Tuning a nanobody against an archaeal UPF0235 protein

The target was LFW2832_01006, a UPF0235 protein from Candidatus Micrarchaeota, or possibly one domain of it. Its binding site combined a short strand, two helical stretches and nearby loops.

Target sequence: MIILVSVVPDSKKFSISVKDNRLKIHLESPPENNKANVELITKLSKILGKKVQLISGHRSKHKKLAIDISEGEWNIFLKNI

Starting nanobody: QVQLQESGGGLVQAGDSLRLSCAASGRGYFIKEMGWFRQAPGKEREFVAGIGILTGETHYADFVKGRFTISRDNVKNTVYLQMNSLKPEDTAVYYCAAEVVSLFGDTDEPQRYWGQGTQVTVSS

Residues are numbered sequentially along each chain, not by an antibody scheme. All structures and binding effects here came from computational prediction, not from experiments.

At the start, the binder's Phe30 and Lys32 in CDR1 and Leu54 in CDR2 met the target's helices. In CDR3, Leu103 and Gly105 formed backbone hydrogen bonds with the target's Ile16 and Phe14. Each design was made from the best so far, the incumbent, and compared with it.

Adding Y29E and K32G to CDR1 was predicted to make binding far weaker. The binder's Tyr29 had only grazed the target's Asn80, but Lys32 had hydrogen-bonded to the backbone of target Lys46, and glycine has no side chain to do that. No reliable complex emerged, and the starting design stayed.

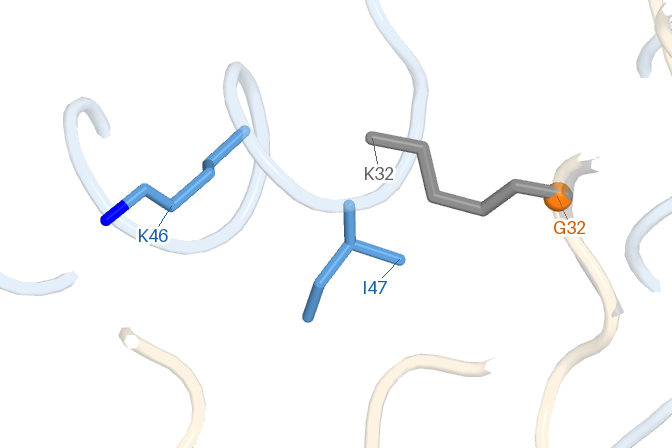
K32G beside the target's Lys46 and Ile47, with the old side chain gray, the new residue orange and target residues blue. The close-ups each come from a single predicted structure, whose polar contacts are dashed; a bond that most other predictions lack is treated as absent in the text.

For predicted binding, G52S in CDR2 with F104V in CDR3 was beneficial. Position 52 made no lasting contact either way, while Val104 kept phenylalanine's packing against the target's Lys13 and Ser15, suggesting the ring was unnecessary. The binder's Leu54 traded target Ile76 for Ile69, and its Asp108 gained a backbone hydrogen bond to target Lys46. This became the incumbent.

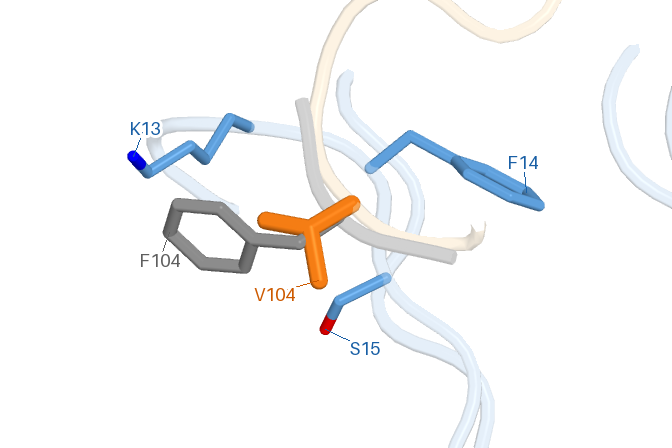
F104V with the target's Lys13, Phe14 and Ser15.

K32L in CDR1 and T55S in CDR2 disfavored modelled binding. Leucine lost the hydrogen bond to the target's Lys46 and merely brushed its Ile47. Ser55 kept threonine's faint contact with target Glu73 but not Lys50. The newly gained Leu54 and Asp108 contacts also vanished, and the pair was dropped.

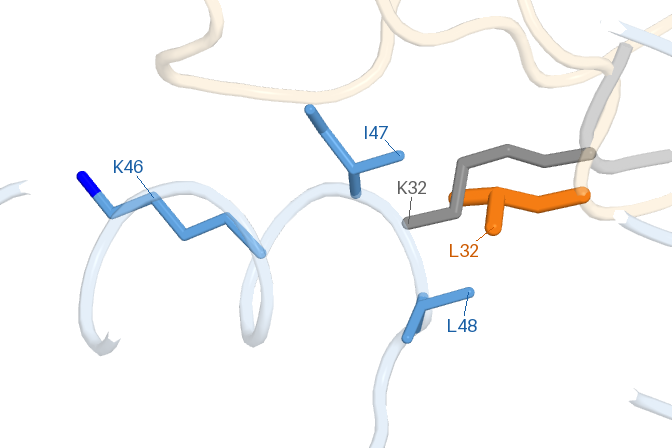
K32L with the target's Lys46, Ile47 and Leu48.

Adding T55S with T107V was expected to tighten binding. In CDR3, Thr107 had rested on the target's Phe14 and Ile47, and valine also reached Lys43 and Lys46. Swapping a hydroxyl for a methyl plausibly suited this patch, since lysine's long stem is nonpolar. The design became the incumbent despite losing those same Leu54 and Asp108 contacts and bringing the binder's Asp106 near the like-charged target Glu28.

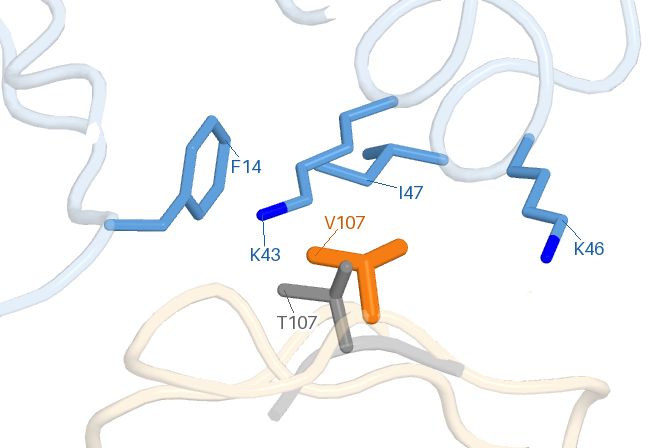
T107V among the target's Phe14, Lys43, Lys46 and Ile47.

For computed binding, L54N with L103F was severely detrimental. Leu54 had lain against the target's Glu73 and Phe77, and Leu103 against its Ile16, Ile47 and Ile81. Asparagine may have been too polar or phenylalanine too bulky, but the design could not be placed with confidence and was discarded.

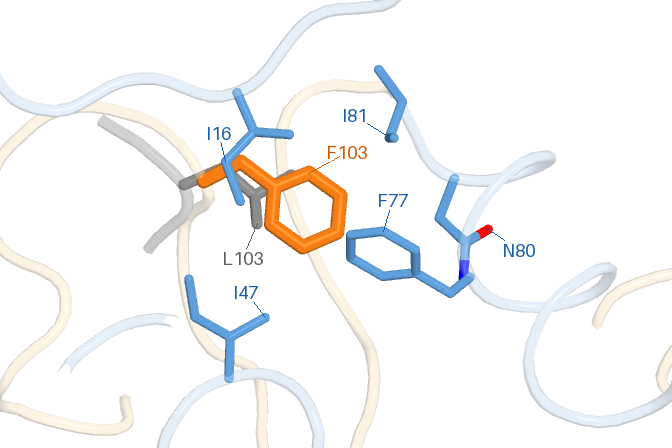
L103F with the target's Ile16, Ile47, Phe77, Asn80 and Ile81.

L54N and G105W within the binding loops strongly disfavored predicted binding, and neither was kept. Gly105 had bonded backbone to backbone with the target's Phe14, a close approach that may leave little room for tryptophan. With no dependable structure, and Leu54 again replaced, the blame could not be divided.

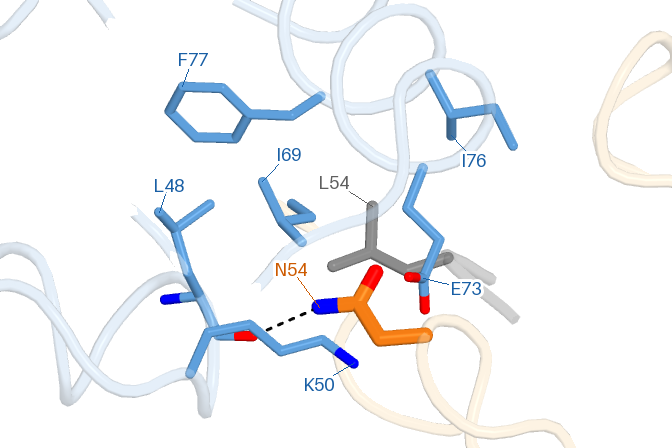
L54N with the target's Leu48, Lys50, Ile69, Glu73, Ile76 and Phe77.

Adding I31V and K32L to CDR1 was predicted to weaken binding, so the incumbent stood. Position 31 had no steady contact before or after, while Leu32 again exchanged the bond to target Lys46 for a glancing touch on Ile47. That lost bond looked the likelier cause.

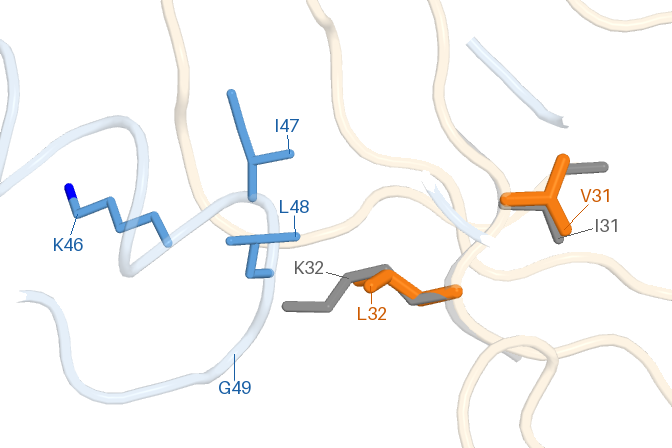
K32L and I31V with the target's Lys46, Ile47, Leu48 and Gly49.

For modelled binding, G28N in CDR1 with E99S in CDR3 was beneficial, and both were carried forward. Neither position engaged the target consistently in either form, so the contacts did not explain the gain.

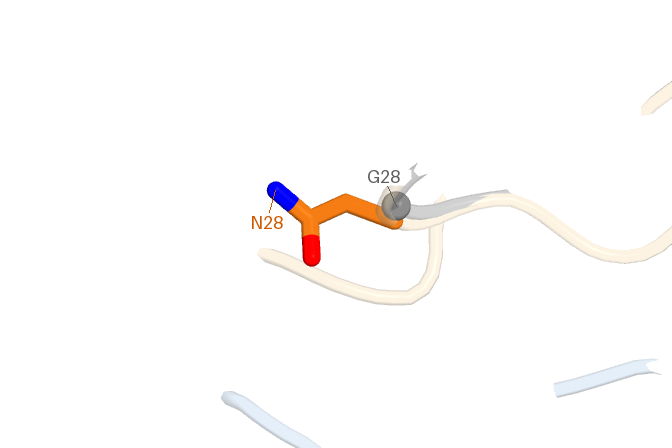
G28N, with no target residue near enough to draw.

K32L and S55D in the binding loops disfavored predicted binding and were set aside. Leu32 now packed against the target's Leu48 but still lacked lysine's hydrogen bond. Where Ser55 had skimmed target Glu73, aspartate pressed against it, probably adding repulsion between negative charges.

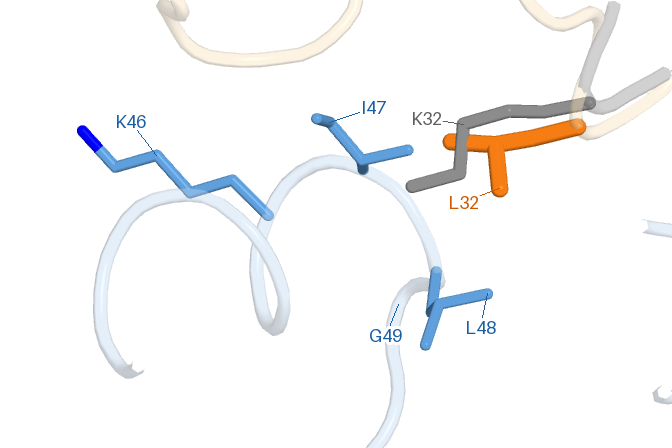
K32L with the target's Lys46, Ile47, Leu48 and Gly49.

Adding L54R and D108W was expected to make binding much weaker. Arginine put a charge where Leu54 had covered the target's Phe77 and Glu73, and tryptophan added bulk where CDR3's Asp108 had scarcely reached target Lys46. Either could explain why no convincing complex formed. The incumbent remained.

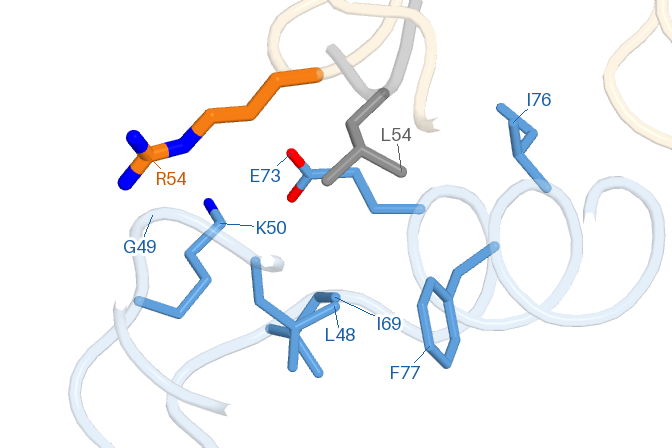
L54R with target residues including Leu48, Glu73 and Phe77.

For computed binding, N28G with V107T, both reversions, was detrimental. Position 28 still made no stable contact. Thr107 held the target's Phe14 and Ile47 but released Lys43 and Lys46, while the binder's Leu54 gained target Ile76. This fitted a preference for valine without isolating it, and Asn28 and Val107 stayed.

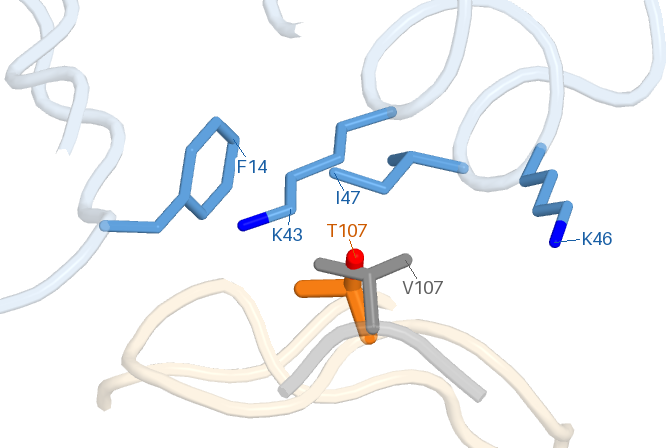
V107T among the target's Phe14, Lys43, Lys46 and Ile47.

F30Y and G105Y at the interface strongly disfavored predicted binding, leaving no trustworthy complex. Phe30 had nestled against the target's Phe77, Asn80 and Ile81, and Gly105 had bonded to its Phe14. The rejected pair added a hydroxyl at the first site and a whole ring at the second, perhaps crowding either.

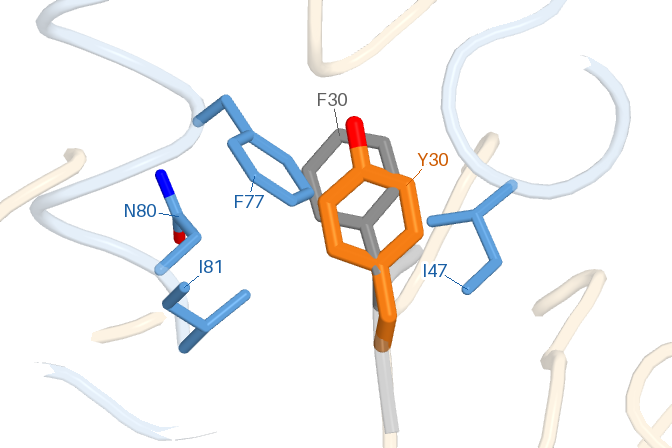
F30Y with the target's Ile47, Phe77, Asn80 and Ile81.

Adding F30S and L103T was predicted to weaken binding greatly. Phe30 and Leu103 had converged on the target's Ile81 from different loops, and small polar replacements would presumably cover that greasy surface poorly. The design found no reliable placement and was dropped.

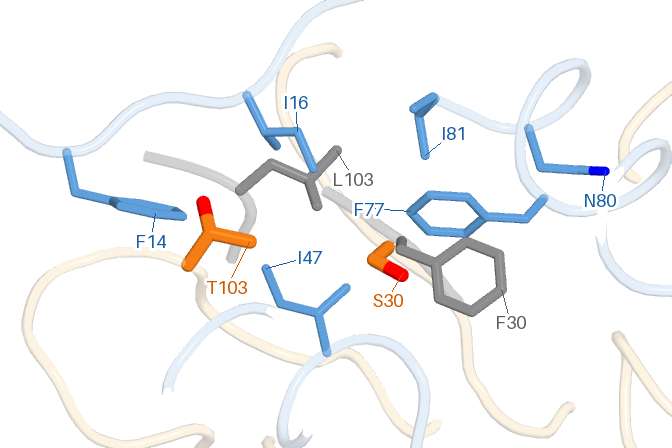
L103T and F30S laid onto the earlier design's pose, with the target's Phe14, Ile16, Ile47, Phe77, Asn80 and Ile81.

For modelled binding, S52R with E57S was roughly neutral. These CDR2 positions lacked steady target contacts before and after, which may be why the shift in charge mattered so little. The incumbent was retained.

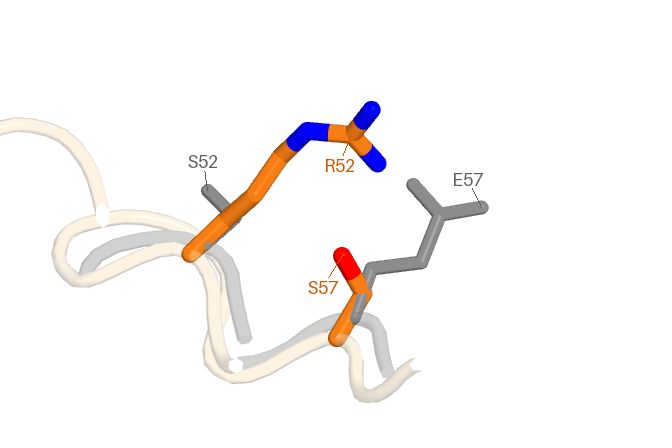
S52R and E57S, with no target residue near enough to draw.

L103E and G105P within CDR3 disfavored computed binding and were not kept. The backbone bonds to the target's Ile16 and Phe14 disappeared. Glu103 lay near the like-charged target Glu28, and Pro105, which has no amide hydrogen to donate, just brushed target Lys46. The binder shifted, pulling Phe30 off its patch. Its Arg27 now bonded to the target's Phe14 backbone, perhaps partly compensating, though it also leaned on the target's positive Lys13.

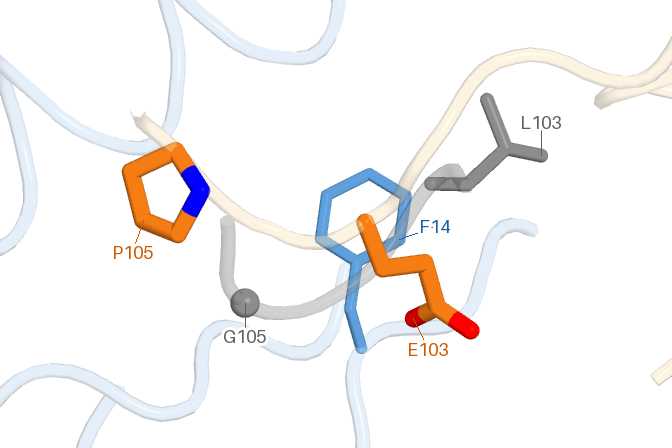
L103E and G105P with the target's Phe14, the old binder laid onto the new pose.

Adding F30L and K32P to CDR1 was expected to make binding far weaker. Leucine removed the ring that had met the target's Phe77, Asn80 and Ile81. Proline could not replace lysine's bond to target Lys46 and may have distorted the loop. No credible complex resulted, and the incumbent held.

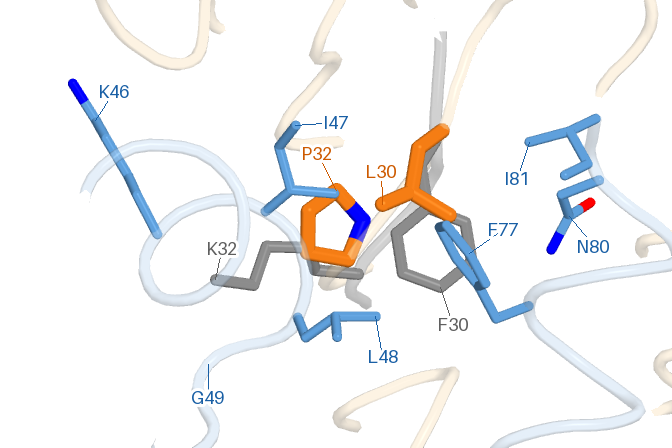
F30L and K32P with target residues including Lys46, Phe77, Asn80 and Ile81.

For predicted binding, Y29F with F30Y was detrimental, and neither was adopted. Phe29 still grazed the target's Asn80 but no longer Ile81, while Tyr30 kept phenylalanine's partners, so the contacts explained little. Burying the new hydroxyl may have carried a cost. Because this complex held together, G105Y seemed the likelier source of the earlier collapse with F30Y.

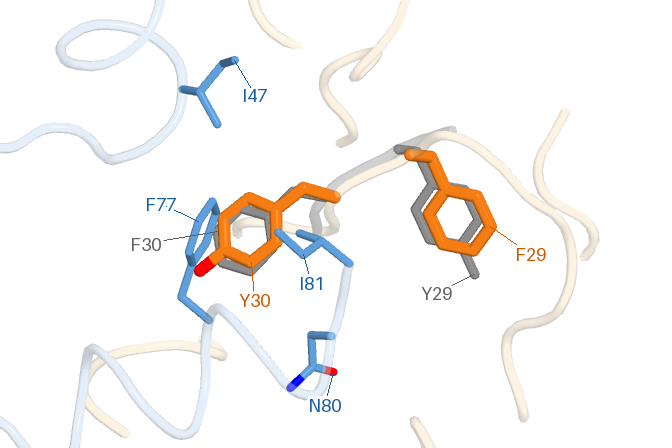
F30Y and Y29F with the target's Ile47, Phe77, Asn80 and Ile81.

The best design overall carried G28N, G52S, T55S, E99S, F104V and T107V. It was predicted to bind far better than the start, with moderate confidence in its interface.

Final sequence: QVQLQESGGGLVQAGDSLRLSCAASGRNYFIKEMGWFRQAPGKEREFVAGISILSGETHYADFVKGRFTISRDNVKNTVYLQMNSLKPEDTAVYYCAASVVSLVGDVDEPQRYWGQGTQVTVSS

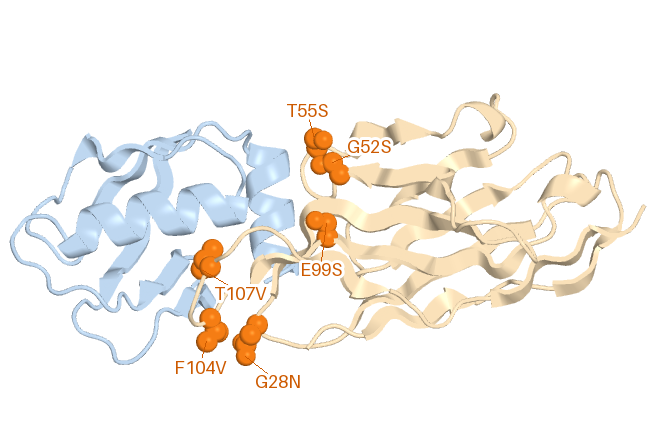
The whole final complex, with the target pale blue, the binder pale orange and side chains that differ from the start as orange spheres.

The predictions favored a binder that combined nonpolar packing with hydrogen bonds to the target's backbone. That meant phenylalanine at 30 and leucine at 54 against target Phe77, lysine at 32 reaching the backbone of target Lys46, and Leu103 and Gly105 pairing with target Ile16 and Phe14. Compact valines served at 101 and 107 against target Ile47, and at 104 against target Lys13.

They disfavored designs that replaced Lys32 or Phe30, made 54 or 103 polar, enlarged 103, put bulk or proline at 105, or set an acid at 55 beside target Glu73. Since substitutions always came in pairs, each of these preferences remained an inference, best supported where it recurred with different partners.